Q: The target is an antitoxin SocA-like Panacea domain-containing protein from Corynebacterium: MATAAAVSNYILGKLAPGRSLDVVKLQKLLYFCQGWSLAIYGKPLFPEDFEAWRRGPVVKEIYKQHRQMYQVPQGFLFGNASCAEDLEGETTSLTEEERKVVELVVNDYGSLNTFALVDLSHIEGGPWSAVHRADGTPAQISKEAIKAYFDKELARVRRTGQLLP

The starting binder is an 80-residue minibinder: MESLAKALVEAMKNPKFRAAARKYLKERGYSDQDYYDLLIDGLRIESAPSLEEAEKNASAVVKKNFGSPEEFYKLWREVQ

The predicted pose of the binder on its target:
């Protein structure tokens, strides 16, 4: 099982050279990575939980590392990685299954703009909608709720061949 | 006179303004979520379908977070 930081670093490594990623888009890609890991492999990609914020699911541990940022440049290191050797160790810690899930999400969800991803995370009947409070009070989104939703999405994907709803 | 939408987008892309805006909101009792909302709403202005919609959205964002265009411009001037 990876960490949210290791997955974040892997996502950044998949960008075209010299590109940056909106911090909000990073958070949504993490959410879809977790969802598809739970559905496809029956296990979480990372242990950190999502909170239901007004603008979609957020891993607070990752937010704290980018809160001053608008975009994250390729080469930025989340977690305890402090040099190229640490980054290499982080990125090589992902199993083949874990890398495949991240690549699936990057390939299909990564083409969507930030706001489309936010809207998609708010889908009616989804895990965010189930716990989101109108007053903005953050609530934890359980892995069980995420899995239940993405299990239904996996059945749809097997029927239609389309990852996006 | 520069449009509010253009000014807000430029300010949100400026790291000194982001730090000042975060401090401004913190002094008013903001949460991390409130600042996250400002980032998203500021980014969305560039995606508005028309100049008219961009100006409308910018005006709402400024009123919500800074109270008035005058207060926003005061903060923006102070970091330039």
């Amino acid at each position: 099982m990876a960490t949210a930081a290791a997955v974040s670093n892997y996502i950044l490594g998949k960008l075209a050279p010299g590109r940056s990623l909106d911090v909000v888009k990073l958070q949504k890609l993490l959410y879809f990575c977790q969802g598809w890991s739970l559905a496809i492999y029956g296990k979480p990609l990372f242990p950190e939980d999502f909170e239901a914020w007004r603008r979609g699911p957020v891993v607070k541990e990752i937010y704290k590392q980018h809160r001053q940022m608008y975009q994250v440049p390729q080469g930025f290191l989340f977690g305890n990685a402090s040099c190229a050797e640490d980054l290499e160790g982080e990125t090589t810690s992902l199993t083949e299954e874990e890398r495949k899930v991240v690549e699936l999400v990057v390939n299909d969800y990564g083409s969507l703009n930030t706001f489309a991803l936010v809207d998609l995370s708010h889908i009616e009947g989804g895990p965010w909608s189930a716990v989101h409070r109108a007053d903005g009070t953050p609530a934890q989104i359980s892995k069980e709720a995420i899995k239940a939703y993405f299990d239904k999405e996996l059945a749809r994907v097997r029927r239609t061949g389309q990852l996006l709803p | 006179m520069e449009s509010l939408a253009k000014a807000l987008v430029e300010a949100m892309k400026n790291p000194k303004f982001r730090a000042a805006a975060r401090k401004y909101l913190k002094e008013r009792g903001y949460s991390d979520q409130d600042y996250y909302d400002l980032l998203i709403d500021g980014l969305r202005i560039e995606s508005a379908p028309s100049l008219e919609e961009a100006e409308k959205n910018a005006s709402a964002v400024v009123k919500k977070n800074f109270g008035s265009p005058e207060e926003f411009y005061k903060l923006w001037r102070e970091v330039q």

Where do they meet?

A: Mainly, the binder's third helix lies against target Val24, Trp53, Arg54, Arg55, Tyr63 and Phe115, while its first two helices reach the target's Arg67–Tyr70 loop. All structures and outcomes here are computed predictions, not measurements. Swaps are in the binder, and the partners they touch are the target's. Each step is compared with the reference, the best design so far.

Q: Take valine in place of Ala19, which grazes Gln68, glutamate in place of Asp34, paired with Arg54, and alanine in place of Ser47, against Phe115. Is the complex more or less stable?

A: Much less stable, by prediction. No reliable pose emerges, so the cause is unclear.

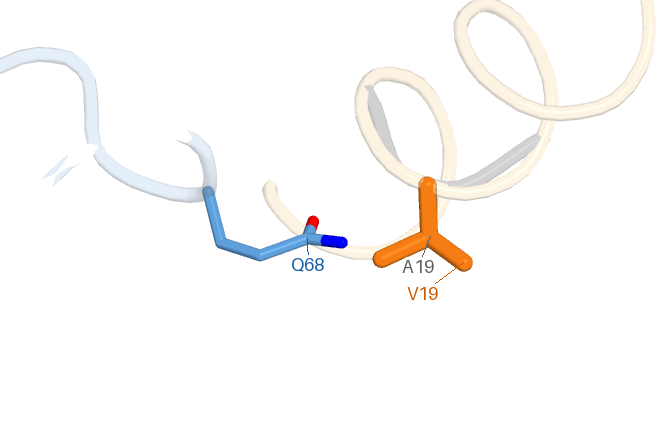
Valine in place of Ala19, overlaid on the reference pose near Gln68, with the old side chain gray, the new orange and the target blue. Dashes in these pictures mark polar contacts in a single prediction; the text goes by what most predictions agree on, which may be fewer bonds.

Q: Next, aspartate in place of Leu39, skimming Met69 and Tyr70, and leucine in place of Ile40, against Val24, Arg55 and Phe115. Does the binder hold on as well?

A: Better, in the model, and this becomes the reference. Leu40 keeps those partners, Asp39 and binder Met12 meet Tyr70, and binder Arg18 hydrogen-bonds to Arg67's backbone. The binder may sit closer against that loop.

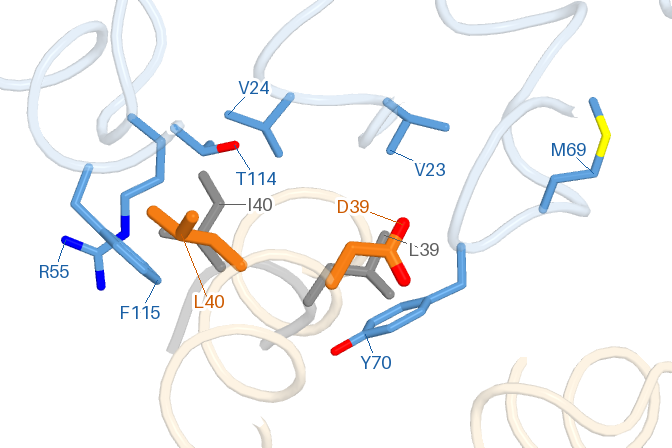
Aspartate 39 and leucine 40 among Val24, Arg55, Tyr70 and Phe115.

Q: Proline in place of Asp37, salt-bridged to Arg54 and Arg55, and methionine in place of Leu43, touching Asp22, Tyr70, Thr114 and Phe115. In a word?

A: Decline, predicted to be steep, with no dependable pose. Proline removes the charge and probably disrupts the helix.

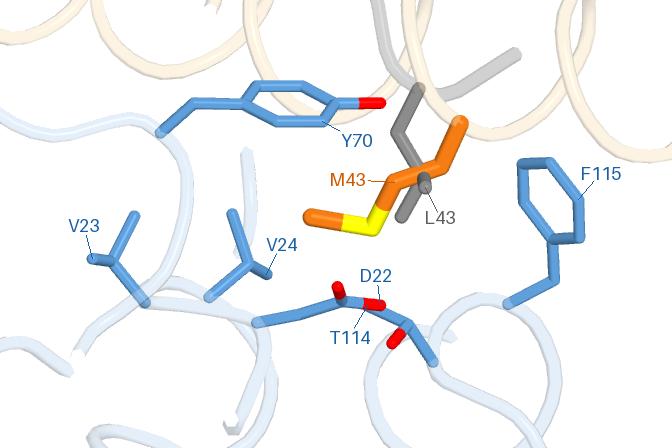
Methionine in place of Leu43 near Asp22, Tyr70 and Phe115.

Q: Tryptophan in place of Tyr36, which fills a pocket lined by Val24, Trp53, Val58 and Tyr63 and hydrogen-bonds to Lys28, plus glutamate in place of Asp37, the arginines' partner. Stability?

A: Predicted to fall sharply. The Lys28 bond goes, though pocket contacts and salt bridges persist. The larger side chains may fit awkwardly.

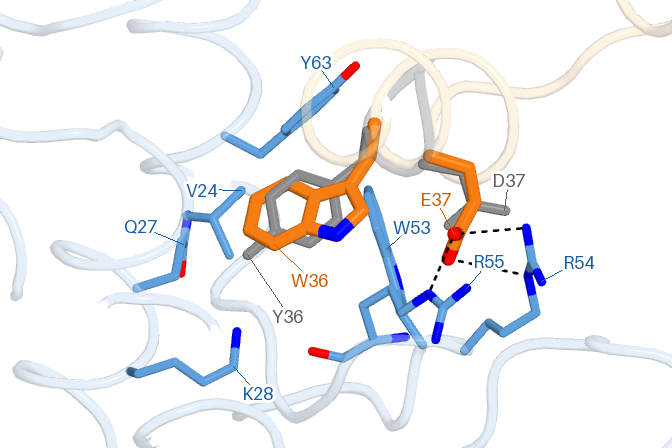
Tryptophan 36 and glutamate 37 beside Lys28, Trp53, Arg54 and Arg55.

Q: With alanine in place of Met12, on Tyr70, and glycine in place of Leu40, on Val24, Arg55 and Phe115, does the grip last?

A: No, the predicted hold is far weaker, and the pose uncertain. Both swaps remove hydrophobic surface, and glycine may loosen the helix.

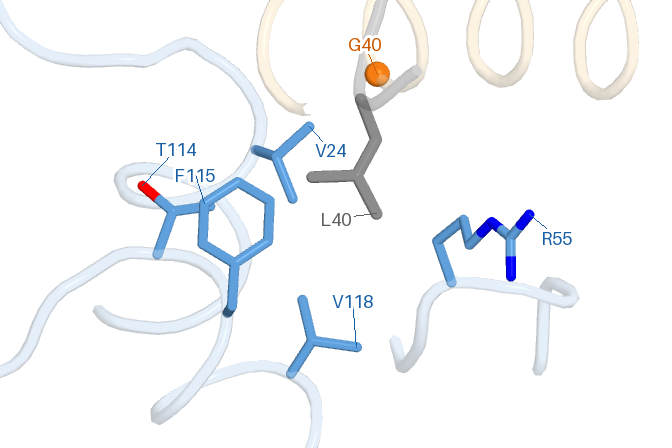
Glycine in place of Leu40, overlaid on the reference pose near Val24 and Phe115.

Q: Aspartate in place of Arg18, which hydrogen-bonds to the backbone from Arg67 to Met69, and tyrosine in place of Arg44, on Phe115. The verdict?

A: A large computed decline. Tyr44 still meets Phe115, but Asp18 only touches Gln68. Aspartate cannot donate hydrogen bonds as arginine does, which likely contributes.

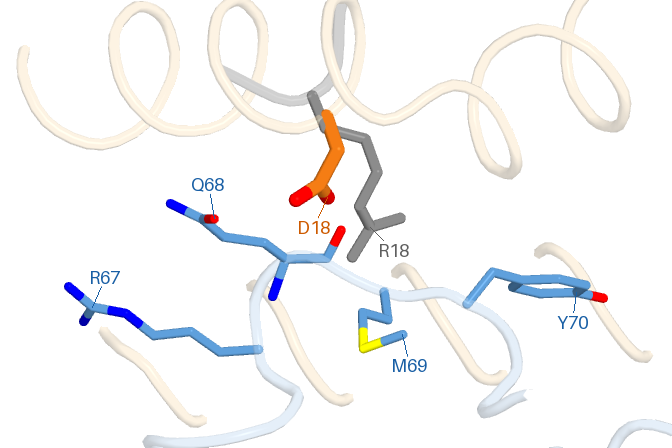
Aspartate in place of Arg18 beside Arg67, Gln68 and Met69.

Q: Phenylalanine in place of both Tyr35, which brushes Tyr63, and Leu40, on Val24, Arg55 and Phe115. More stable or less?

A: More stable, the model says, giving a new reference. Phe35 stays peripheral, Phe40 also reaches Val118, and binder Leu43 gains Val24. The ring may fill this hydrophobic patch more fully, though neither swap is isolated.

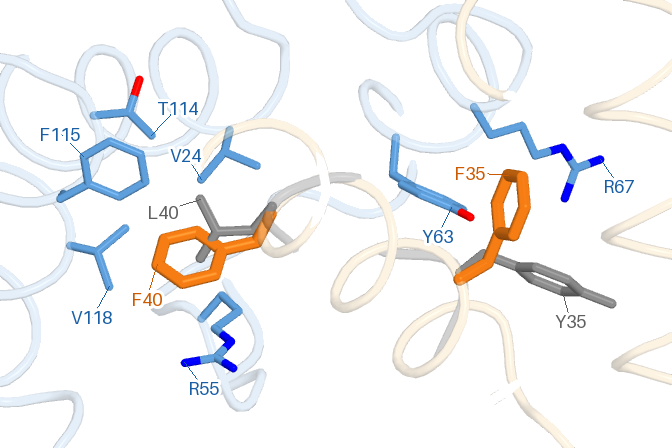
Phenylalanines 35 and 40 with Val24, Tyr63, Phe115 and Val118.

Q: Does it hold with arginine in place of the pocket's Tyr36 and valine in place of Asp39, now skimming Val23, Met69 and Tyr70?

A: Far less well, by prediction, without a trustworthy pose. A positive charge probably suits a largely hydrophobic pocket beside Lys28 poorly.

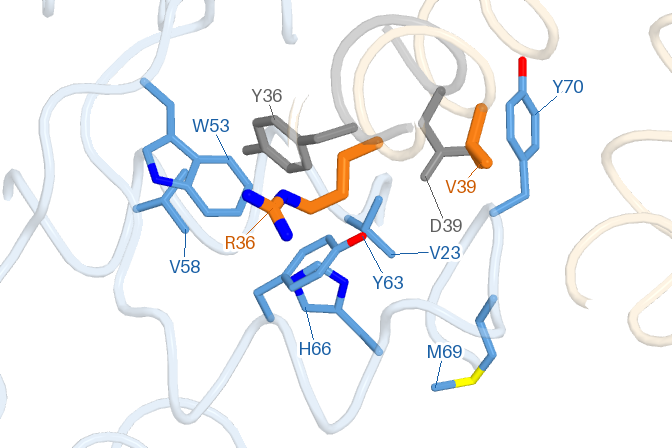
Arginine 36 and valine 39, overlaid on the reference pose near Trp53, Tyr63 and Tyr70.

Q: Phenylalanine in place of Tyr36, the Lys28 partner, and serine in place of Asn65, which has no lasting target contact. The effect?

A: Essentially none is predicted, so the reference stands. Phe36 loses the hydrogen bond but adds Val23 and His66, while Ser65 makes no steady contact. The ring seems to matter more than the hydroxyl.

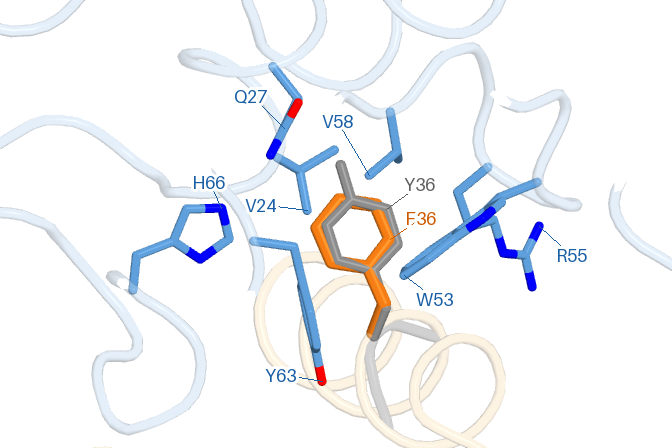
Phenylalanine in place of Tyr36 among Val24, Trp53, Tyr63 and His66.

Q: Histidine in place of Gln33, bonded to the backbones of Arg54 and Gly136, lysine in place of Arg44, on Phe115, and proline in place of Glu46, grazing Tyr70. How stable is that?

A: Much less so in the model, which finds no convincing pose. Lost hydrogen bonds or a proline-distorted helix could be responsible.

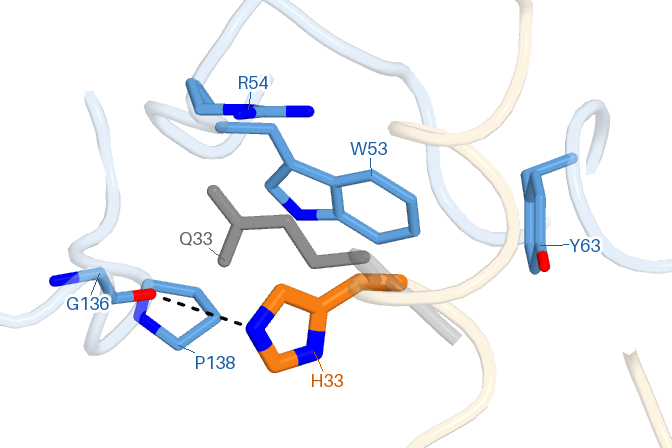
Histidine in place of Gln33 near Trp53, Arg54 and Gly136.

Q: Isoleucine in place of Lys13, on Tyr70, and serine in place of Asp37, bridging Arg54 and Arg55. Does it still hold?

A: Predicted binding is far poorer, with no settled pose. Serine cannot balance the arginines' charge, a plausible cause.

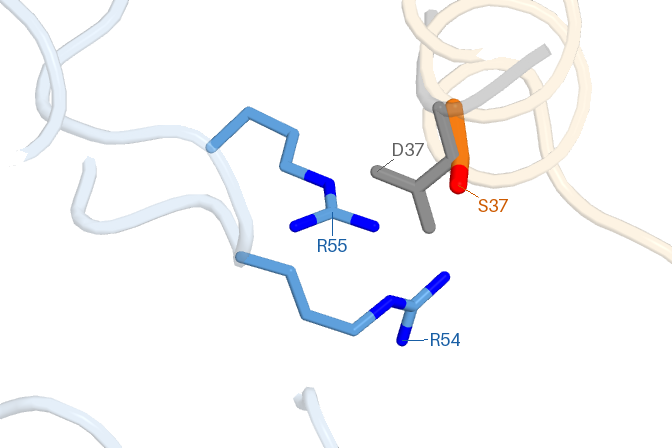
Serine in place of Asp37, overlaid on the reference pose beside Arg54 and Arg55.

Q: Threonine in place of Tyr36, in its pocket, and alanine in place of Phe40, on the Phe115 patch. One word?

A: Decline, a severe one by prediction, and no pose is reliable. Small side chains presumably leave both sites underfilled.

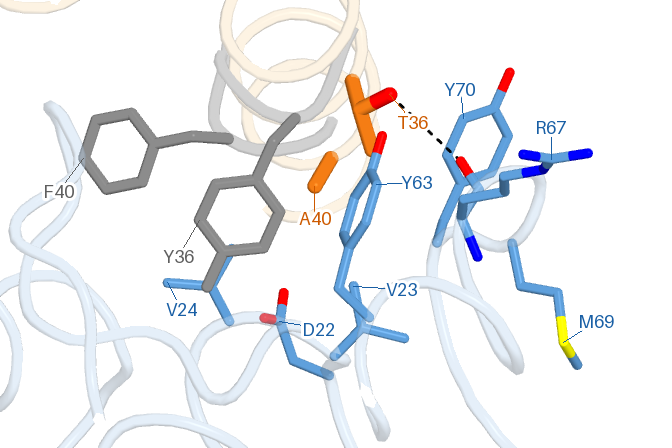
Threonine 36 and alanine 40 with Val23, Val24 and Tyr63.

Q: Glycine in place of Asp34, paired with Arg54, histidine in place of Phe40, on the patch, and serine in place of Arg44, on Phe115. What happens to stability?

A: It is predicted to drop greatly. Ser44 still touches Phe115, but the Arg54 pairing vanishes, His40 misses Val118, and binder Leu43 loses Val24. Electrostatics and packing probably both suffer.

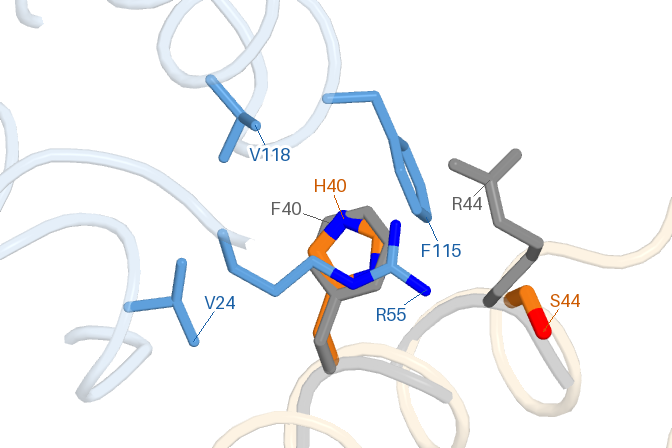
Histidine 40 and serine 44 near Val24, Phe115 and Val118.

Q: Glutamate in place of Lys13, on Tyr70, glutamine in place of the pocket's Tyr36, and phenylalanine in place of Leu43, between Val24, Tyr70 and Phe115. Is the hold as good?

A: No, far worse in the model, with the pose unresolved. Losing the pocket's ring or crowding position 43 might explain it.

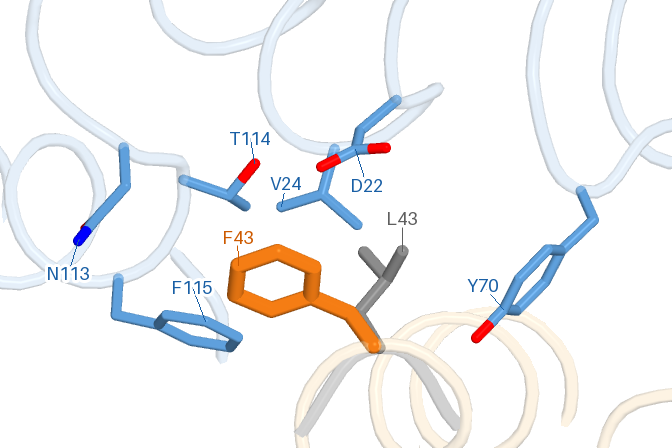
Phenylalanine in place of Leu43, overlaid on the reference pose near Val24, Tyr70 and Phe115.

Q: Histidine in place of Lys13, on Tyr70, and leucine in place of Phe40, which reaches Val118. The consequence?

A: Next to none, by prediction, and the reference stays. His13 keeps Tyr70, Leu40 loses Val118, and binder Asp41 loses its Arg55 salt bridge. Leucine appears adequate, which tempers the case for phenylalanine.

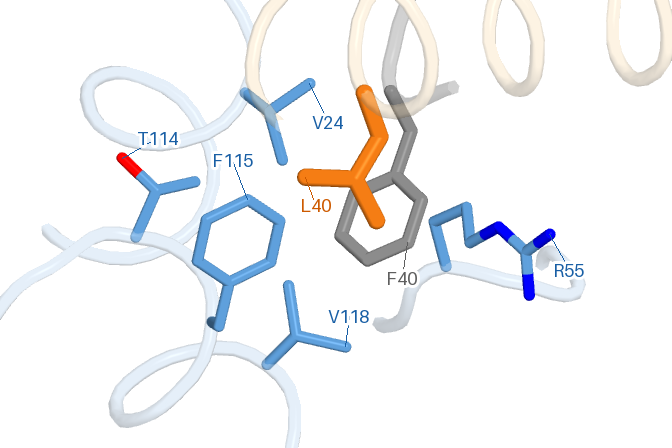
Leucine in place of Phe40 among Val24, Phe115 and Val118.

Q: Glutamate in place of both Asp39, skimming Tyr70, and Asp41, salt-bridged to Arg55. More or less stable?

A: Much less, as computed. Both keep their partners, and although binder Leu43 loses Val24, the contacts hardly explain so large a drop.

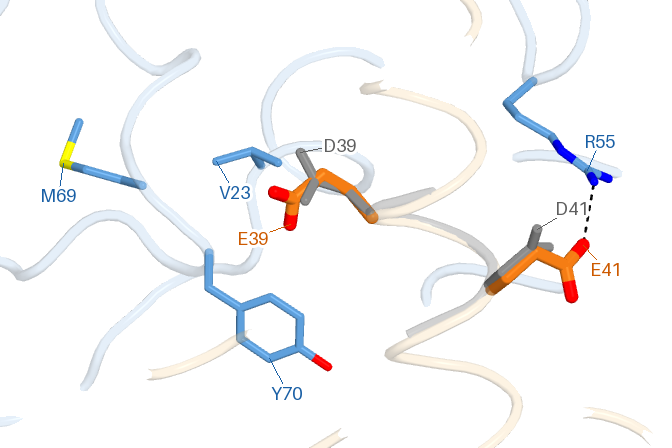
Glutamates 39 and 41 near Val23, Arg55 and Tyr70.

Q: Glutamate in place of Ala19, which has no steady partner, phenylalanine in place of the pocket's Tyr36, and serine in place of Asp39, skimming Tyr70. Does it hold as well?

A: Better, by prediction, and it becomes the reference. Glu19 hydrogen-bonds to Gln68, whose backbone bond with binder Arg18 is lost. Phe36 again adds Val23 and His66, and Ser39 stays marginal. Since Phe36 looked neutral earlier, Glu19 or Ser39 may supply the gain.

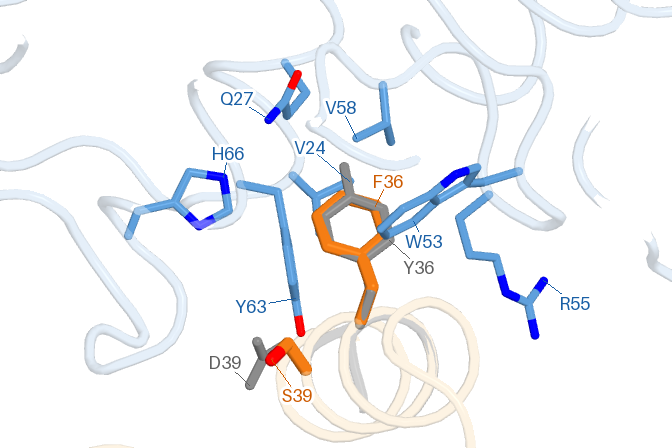
Phenylalanine 36 and serine 39, with Val24, Trp53, Tyr63 and His66.

Q: Which design is best overall?

A: That one, carrying Glu19, Phe35, Phe36, Ser39 and Phe40. Its interface is confidently modelled, and it is predicted to bind far better than the start: MESLAKALVEAMKNPKFREAARKYLKERGYSDQDFFDLSFDGLRIESAPSLEEAEKNASAVVKKNFGSPEEFYKLWREVQ

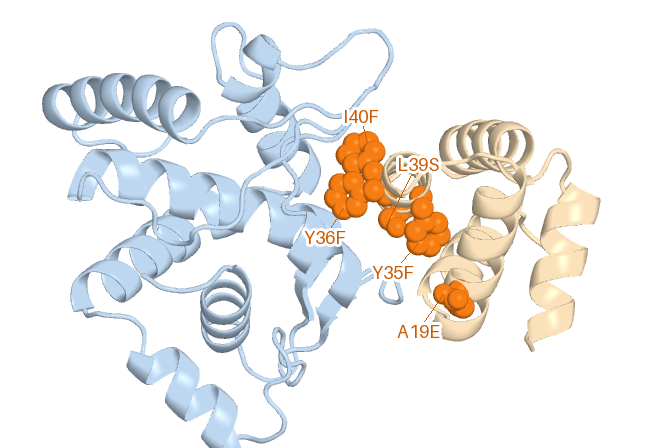
The final complex, with the target pale blue, the binder pale orange and changed side chains as orange spheres.

Q: So what does this target want?

A: The predictions favor phenylalanine or tyrosine at binder position 36, in the Trp53–Tyr63 pocket, and phenylalanine or leucine at 40, with Leu43 alongside, against target Val24 and Phe115. They favor aspartates at 34, 37 and 41, facing target Arg54 and Arg55. Binder Gln33 and Arg18 supply hydrogen bonds to the target's backbone, and Glu19 one to target Gln68.

They disfavor small, polar or oversized replacements at 36, small or polar ones at 40, proline or glycine substitutions in the third helix, and lengthening its aspartates to glutamates. Because swaps always come in groups, each preference remains an inference.